Q: The target is a WYL domain-containing protein from Planctomycetota, and the binder is a 74-residue minibinder.
Target sequence: MTDALKIKAKRQILLMLLNIVYPSPITIRQFYNSAIDGDPTYDETIFEKDVTYFFDKGWIEFIDNKIGGFKSFKDKVIKLSAKGKEIAEGTDVDKALEI
Starting binder, the first working design: MDKEERKLRKLNRKLLKFQQEATSELQKLRNSDDPNPDDQDDLHRFIREFIRDMFKTLDEIVDEVEEEKEEEDN

In silico complex, binder last:
Amino acid sequence: MTDALKIKAKRQILLMLLNIVYPSPITIRQFYNSAIDGDPTYDETIFEKDVTYFFDKGWIEFIDNKIGGFKSFKDKVIKLSAKGKEIAEGTDVDKALEI
Amino acid sequence: MDKEERKLRKLNRKLLKFQQEATSELQKLRNSDDPNPDDQDDLHRFIREFIRDMFKTLDEIVDEVEEEKEEEDN
């Protein structure tokens, strides 16, 4: 029970961070460093699953500001999508509870 | 209302309020009439403090949930 609530709350906090910096893009590395600064026990594997989840939901977008070369996952640049911004701001309270 | 749903609504309301306050403070920093390199450092520090306060709020809500569970088990 408490673990499931905590997982959903961490996801919401992550989206709110992206909303606070919107429209500025950040790297996944910067995003992770901010997350562990807030919670040093945040598991890196779980963080990467949460980021992948946001991408699958369409809440974040990958931005490639460099031409050429395959980037590692943490060097990829992201920003909040318009859909993700609506979720982070809680414009629909019932939708925010489904995160 | 489901107990889990009530807790999520409480969490959502607290986080939304905190986000609104943080956005207002960030807008003041971004709209400064005299921007300088120290303002950028202040902005980054504010963002780090924001994330720390959000996780602290999460811990408080988790503690409230545990307290409610103990009362119900009585």
Every structure and every verdict on binding here is computed; nothing was measured in a laboratory. What does the mutant N12M/A22G/E66D/E67K do? The first two changes are in the binder's helix 1, the others in helix 2.

A: Predicted binding is essentially unchanged, so the working design stays as it was. N12 hydrogen-bonds to the target's Q12. M12 loses that bond but lies against the target's A9, Q12, V93, A96 and L97, so greasy contact may offset the lost polar one. Position 22 only grazes the target's I20 either way, and 66 and 67 have no steady contact.

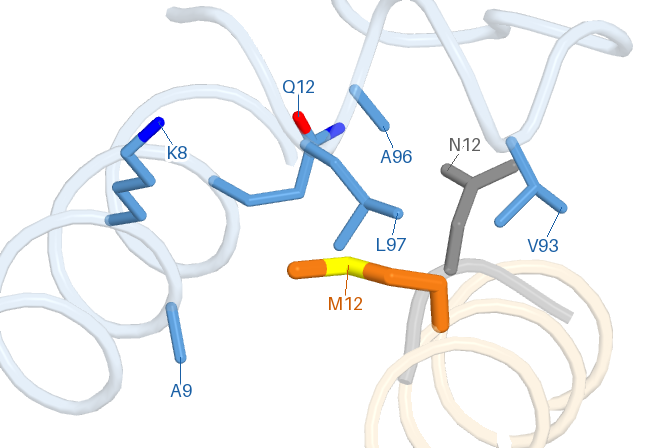
N12M on the binder, old side chain gray and new one orange, with the target's K8, A9, Q12, V93, A96 and L97 in blue. Each close-up shows one of several predicted models, with close polar atoms joined by dashes; some don't hold up in repeat predictions, and the text doesn't count them.

Q: Next, E4L/E66Q, one change near the start of helix 1 and one late in helix 2?

A: This mutant is disfavored by the calculation, and the working design is kept. Neither glutamate has a steady target contact beforehand. The mutant's modelled placement is too uncertain to compare contacts, so the cause stays open.

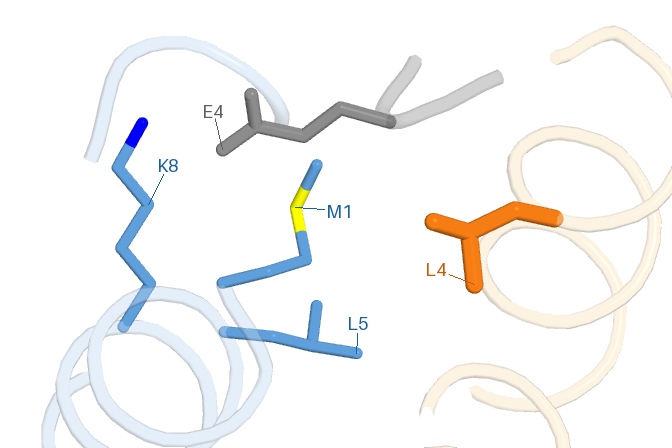
E4L laid onto the earlier design's pose, near the target's M1, L5 and K8.

Q: And E5Y/R9K/L58Q? Positions 5 and 9 are in helix 1, and 58 is in helix 2.

A: The modelled interaction gets weaker, so none of the three is carried forward. Before the changes, E5 sits near the like-charged D94 of the target and touches its L97. R9 forms a salt bridge with D94, and L58 rests on the target's A9 and I13. Swapping L58 for polar glutamine probably suits those nonpolar neighbors less well, but the new pose is unreliable and the changes came together.

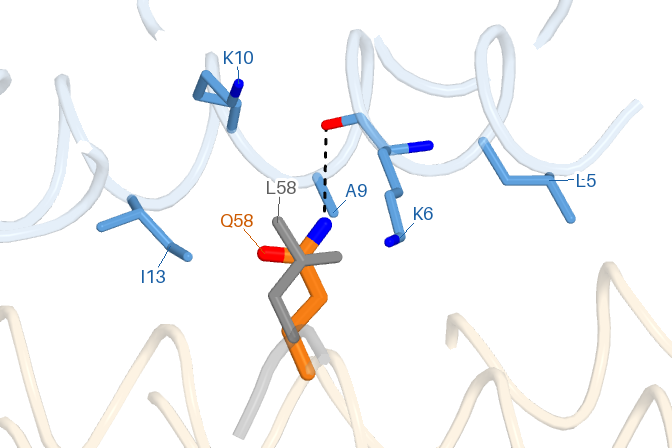
L58Q on the binder, with the target's L5, K6, A9, K10 and I13.

Q: What about Q19K in helix 1 with V65Y in helix 2?

A: It is a poorer predicted binder, and the working design stands. Q19 touches the target's M16 and I20, and its side chain hydrogen-bonds to N19 and to the backbone of A88. Lysine brings a positive charge and may not replace those bonds, though no trustworthy pose shows this. V65 had no steady contact to lose.

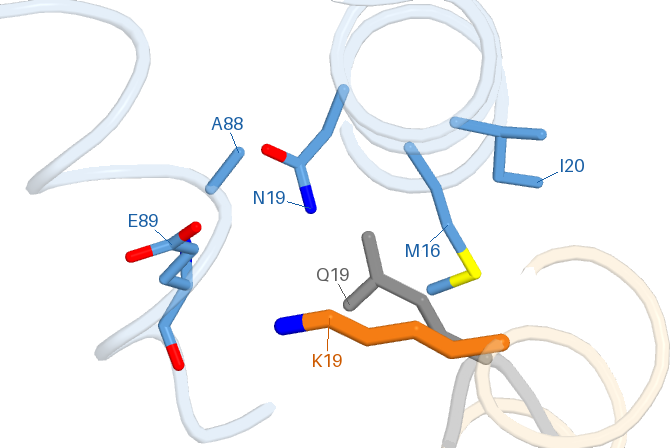
Q19K on the binder, with the target's M16, N19, I20, A88 and E89.

Q: Now two changes in the middle of helix 2: I51L/F55Y?

A: The pair is predicted to impair binding and is dropped. I51 lies against the target's I13, L17 and S34, while F55 covers K10, I13, G38 and D39. Tyrosine's added hydroxyl may fit poorly in F55's place, but the mutant has no dependable pose, and the two effects can't be separated.

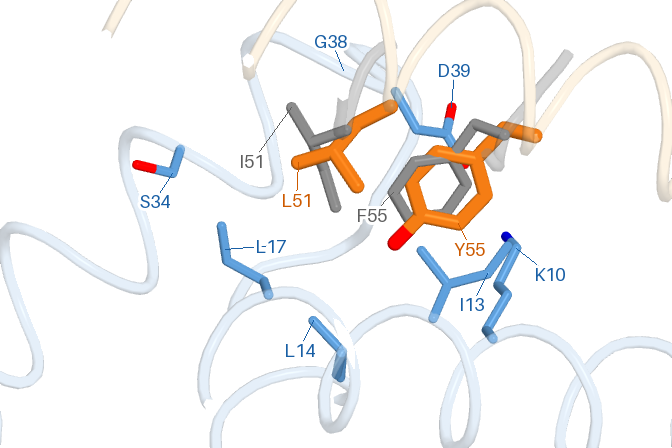
I51L and F55Y on the binder, with the target's K10, I13, L14, L17, S34, G38 and D39.

Q: I61T, a single change further along helix 2?

A: It is favored by the calculation and becomes part of the working design. Residue 61 has no steady target contact before or after. The one listed gain is the binder's R48 reaching the target's D37, which hardly accounts for the result.

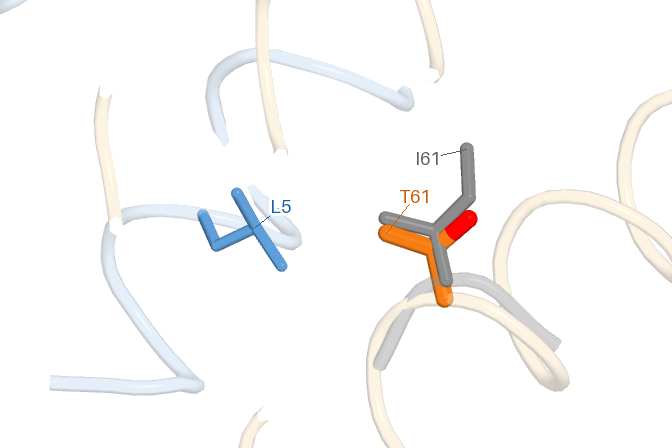
I61T on the binder, with the target's L5.

Q: From that design, T23I in helix 1 plus I51A in helix 2?

A: The modelled interaction gets stronger, and both changes are kept. T23 only brushes the target's I20, whereas I23 makes firm contact with it, as expected of a larger nonpolar side chain. A51 keeps its contact with the target's L17 but gives up G38. Elsewhere, the binder's L8 gains M1, L26 gains V21, and Q40's side chain hydrogen-bonds to the backbone of P25. Which change matters more is unknown.

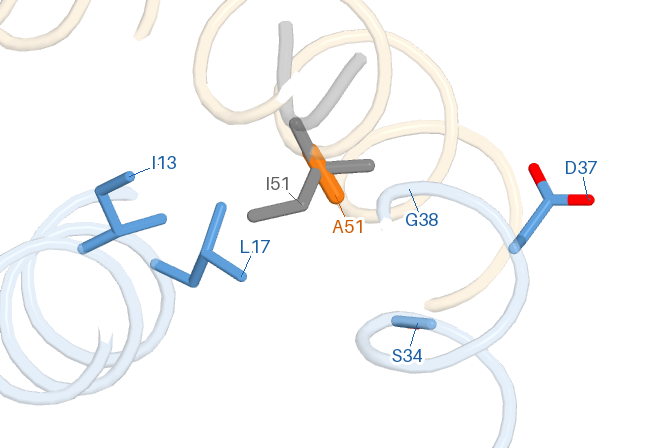
I51A on the binder, with the target's I13, L17, S34, D37 and G38.

Q: L16Y in helix 1 with I47V in helix 2?

A: There is no real difference in predicted binding, so the working design doesn't change. Y16 keeps the target's M16 and E89 and trades T91 for G90. The smaller V47 holds L17 and V21 but loses S34. The binder's D38 gains a hydrogen bond to the target's S24, while I23 loses I20, so gains and losses look balanced.

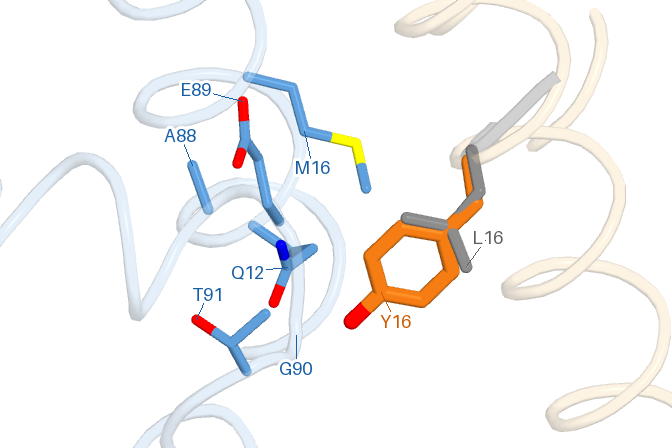
L16Y on the binder, with the target's Q12, M16, A88, E89, G90 and T91.

Q: R30M, at the end of helix 1, with R48F and M54I in helix 2?

A: This mutant is predicted to destabilize the complex, and it is set aside. R30's side chain hydrogen-bonds to the target's S24 and to the backbone of V21 and Y22; M30 has no steady contact. F48 touches N33, S34 and D37, and I54 keeps I13 but loses M16. The lost polar bonds at position 30 are a likely contributor, though not an isolated one.

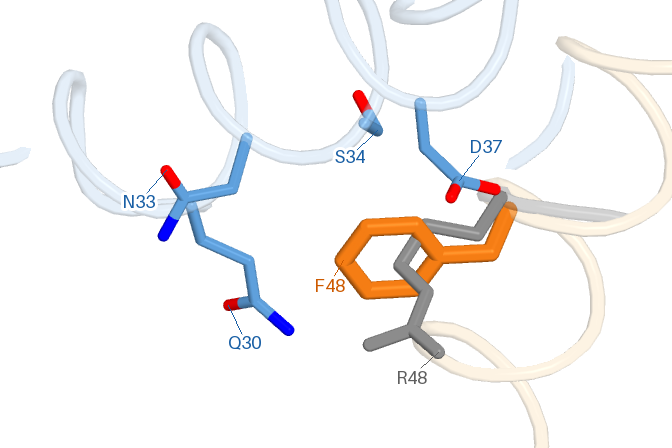
R48F on the binder, with the target's Q30, N33, S34 and D37.

Q: L26A in helix 1, with R48G and M54L in helix 2?

A: It is a better predicted binder, and all three changes are carried forward. A26 swaps the target's V21 for I20, G48 makes only glancing contacts, and L54 keeps I13 but loses M16. Meanwhile the binder's R30 gains a hydrogen bond to the backbone of I20 and touches P23 and S24. Smaller side chains may let R30 settle better, but the three changes aren't separated here.

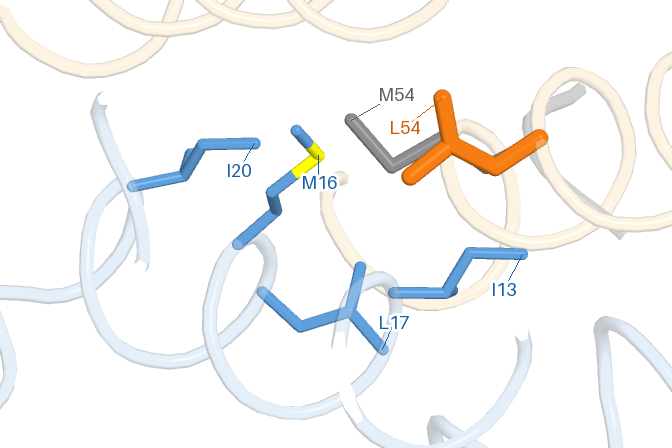
M54L on the binder, with the target's I13, M16, L17 and I20.

Q: F55W with K69P, both in helix 2?

A: Predicted binding is impaired by a large margin, so the working design remains. F55 touches the target's K10, I13, G38, D39 and Y42; the bulkier W55 loses I13 and Y42. The binder's R30 also loses P23 and S24, and P37 loses P25. Tryptophan may be too large here, but proline, which tends to disrupt helices, could share the blame.

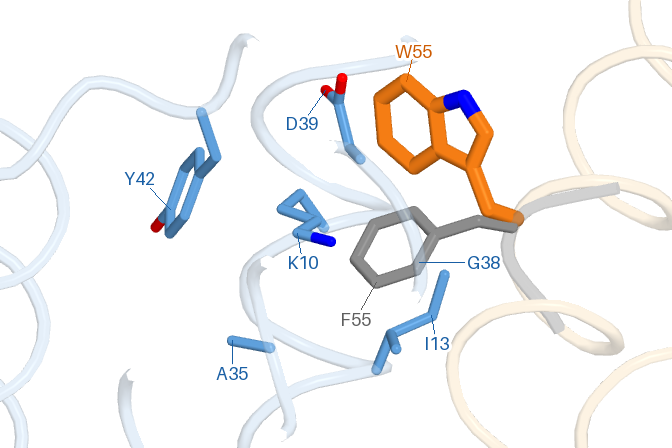
F55W on the binder, with the target's K10, I13, A35, G38, D39 and Y42.

Q: I23Q in helix 1, P37V in the loop, and H44F/F55W in helix 2?

A: The calculation strongly disfavors this mutant, and nothing is kept. P37 touches the target's P25, I26, T27 and V77, and its backbone hydrogen-bonds to Q30; V37 has no steady contact. F44 still touches I26 and Q30 but loses H44's side-chain bond to the backbone of P25. W55 gains a bond to the backbone of A35, yet misses Y42. The loss at the loop is the clearest clue, not proof.

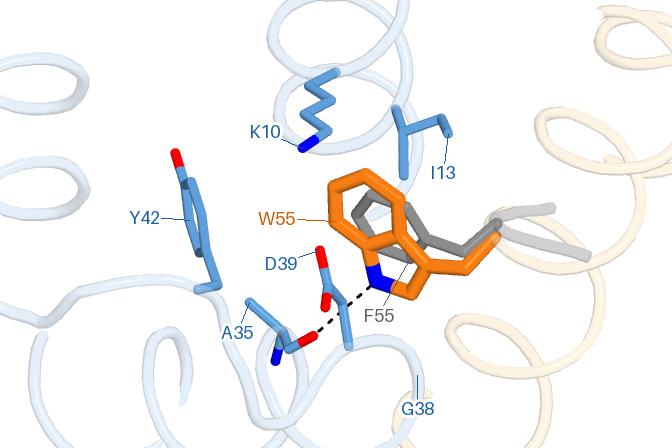
F55W on the binder in the four-change mutant, with the target's K10, I13, A35, G38, D39 and Y42.

Q: Q40F/H44L, both near the start of helix 2?

A: The modelled complex is weaker, and the working design holds. Q40 sits against the target's S24 and P25, which F40 only skims. L44 keeps I26 and Q30 but loses H44's side-chain bond to the backbone of P25, along with the bond from residue 44's own backbone to S34. Leucine can't make the side-chain bond, a plausible part of the loss.

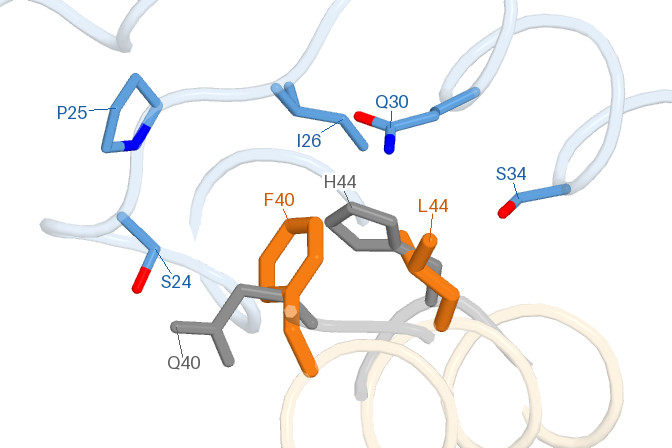
Q40F and H44L on the binder, with the target's S24, P25, I26, Q30 and S34.

Q: L8S in helix 1 with E66K in helix 2?

A: It is predicted to impair binding and isn't adopted. L8 rests on the target's M1 and L5, whereas S8 only grazes L5 and I99. Serine is small and polar, so it probably covers this greasy patch less well. Residue 66 shows no steady contact in either version.

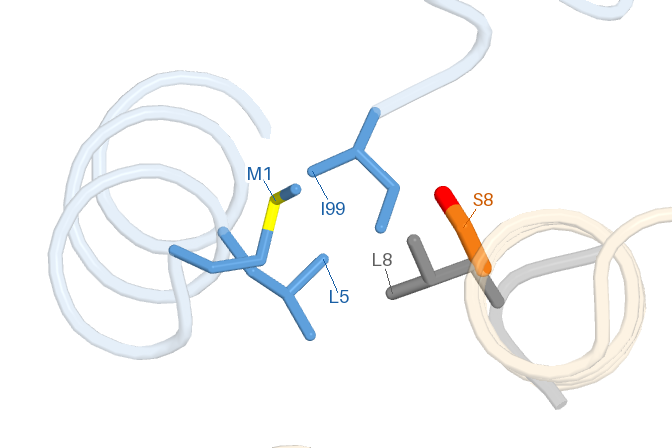
L8S on the binder, with the target's M1, L5 and I99.

Q: A26L alone, in helix 1?

A: The working design is the better predicted binder, so A26 stays. L26 moves from the target's I20 to V21, and the binder's R30 loses its bond to the backbone of I20 and its contact with P23. With no other change present, the drop belongs to this one. The larger side chain may disturb R30's arrangement.

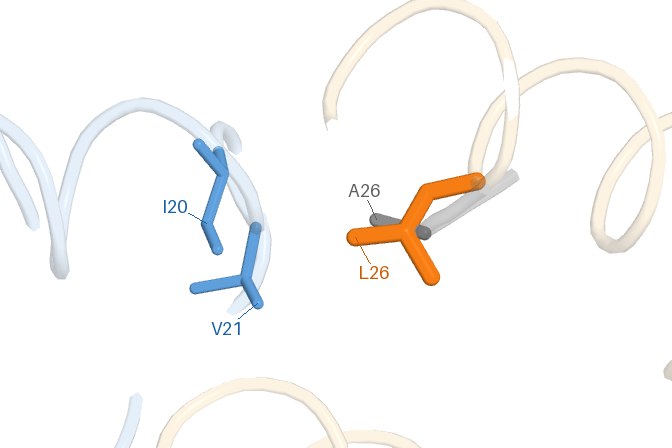
A26L on the binder, with the target's I20 and V21.

Q: A51R/F55L, in the middle of helix 2?

A: The mutant is a far poorer predicted binder and is rejected. R51 actually gains: a salt bridge with the target's D39, and side-chain bonds to the backbone of A35 and D37. L55, however, keeps only K10 and D39, losing I13, G38 and Y42. Leucine's smaller, nonaromatic side chain may cover too little, though R51's part is unresolved.

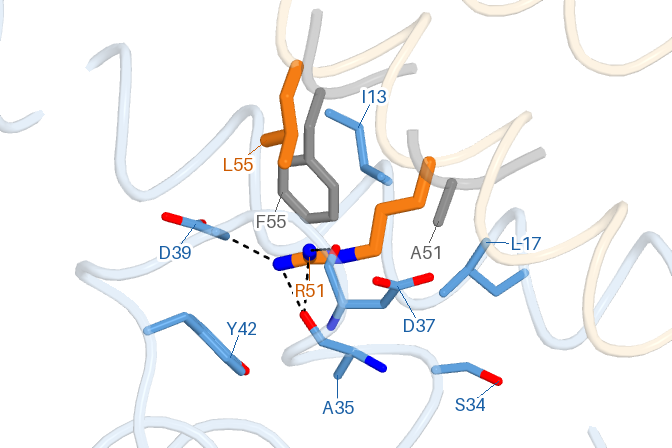
A51R and F55L on the binder, with the target's I13, L17, S34, A35, D37, D39 and Y42.

Q: L11M in helix 1 with V62A in helix 2?

A: This one is predicted to stabilize the complex, and both changes join the working design. M11 newly grazes the target's A9 and I99. A62 keeps M1 but loses K6, while the binder's T61 gains M1. Since E4 and R30 also lose contacts, the contact changes don't clearly explain the gain.

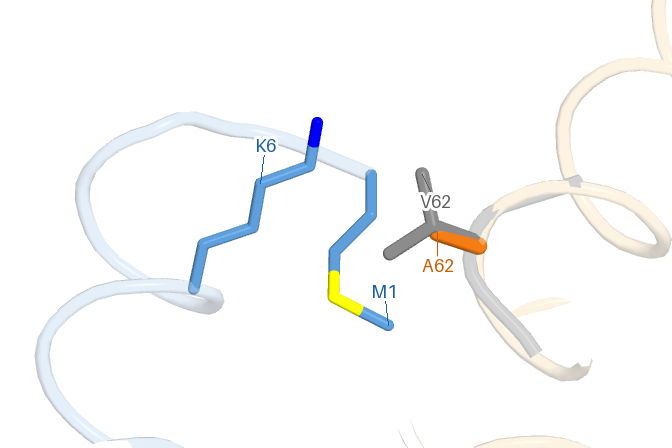
V62A on the binder, with the target's M1 and K6.

Q: R9F/L15G in helix 1 with T61I in helix 2?

A: Predicted binding suffers, and the working design is retained. F9 gains the target's V93, but G15 barely reaches M16, which L15 covers, and I61 has a looser hold on M1 than T61. The binder's L8 also loses M1. Glycine has no side chain to cover M16, a probable part of the loss.

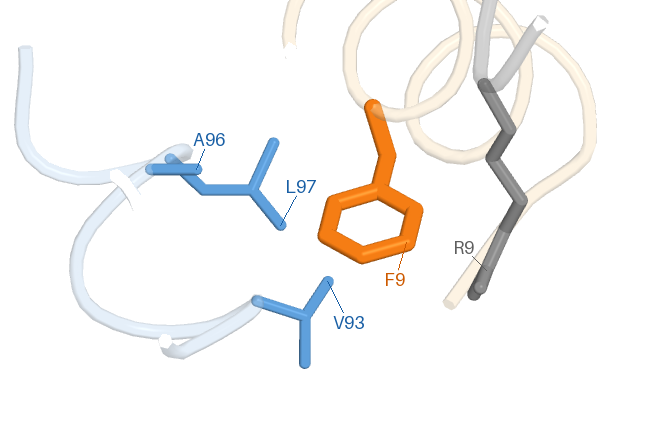
R9F on the binder, with the target's V93, A96 and L97.

Q: L16Y in helix 1, with H44Y/I47V/E66D in helix 2?

A: The calculation favors this mutant, and all four changes are kept. Y16 adds the target's G90 to M16 and E89. Y44 keeps I26 and Q30 without H44's hydrogen bonds, V47 loses only V21, and D66 preserves the side-chain bond to the backbone of M1. The binder's F50 gains M16 and L17, and L8 gains I99. Added nonpolar contact may outweigh the lost bonds, but no single change can be credited.

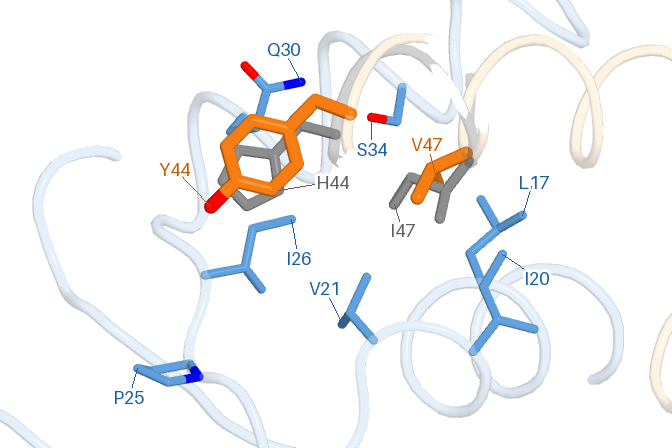
H44Y and I47V on the binder, with the target's L17, I20, V21, P25, I26, Q30 and S34.

Q: Which design is the overall best?

A: The last mutant, L16Y/H44Y/I47V/E66D on top of the earlier kept changes. It is predicted to bind far better than the starting design.
Final binder sequence: MDKEERKLRKMNRKLYKFQQEAISEAQKLRNSDDPNPDDQDDLYRFVGEFARDLFKTLDETADEVDEEKEEEDN

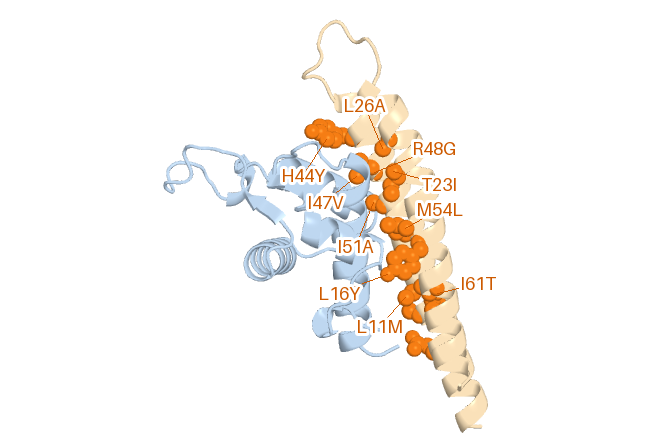
The whole final complex, target pale blue and binder pale orange, with side chains that differ from the start as orange spheres.

Q: So what does this target want from a binder?

A: The predictions favor two helices presenting a mostly nonpolar face to the target's M1, I13, M16, L17 and I20. On the binder, L8, L15, F50, L54, F55 and L58 supply much of it. F55 looks the least replaceable: tyrosine, tryptophan and leucine all fare worse there, though always alongside other changes.

Size matters too. Alanine at 26 has the firmest support, because restoring leucine alone weakens predicted binding. Alanine at 51 appears only in favored company, while leucine and arginine there do not. Threonine at 61 is favored on its own, for reasons the contacts don't show. Y44 belongs to the best design, whereas phenylalanine and leucine at 44 came in poorer mutants.

Polar side chains help at particular spots: Q19 near N19 and A88, R30 at the backbone of I20 and Y22, and R52 in a salt bridge with D37, though R52 was never varied. The predictions advise against polar replacements at 8 and 58, glycine at 15, and losing R30 or P37, with the caution that each was tested in combination. They also warn against counting contacts: R51 gains several, in a mutant that is far worse.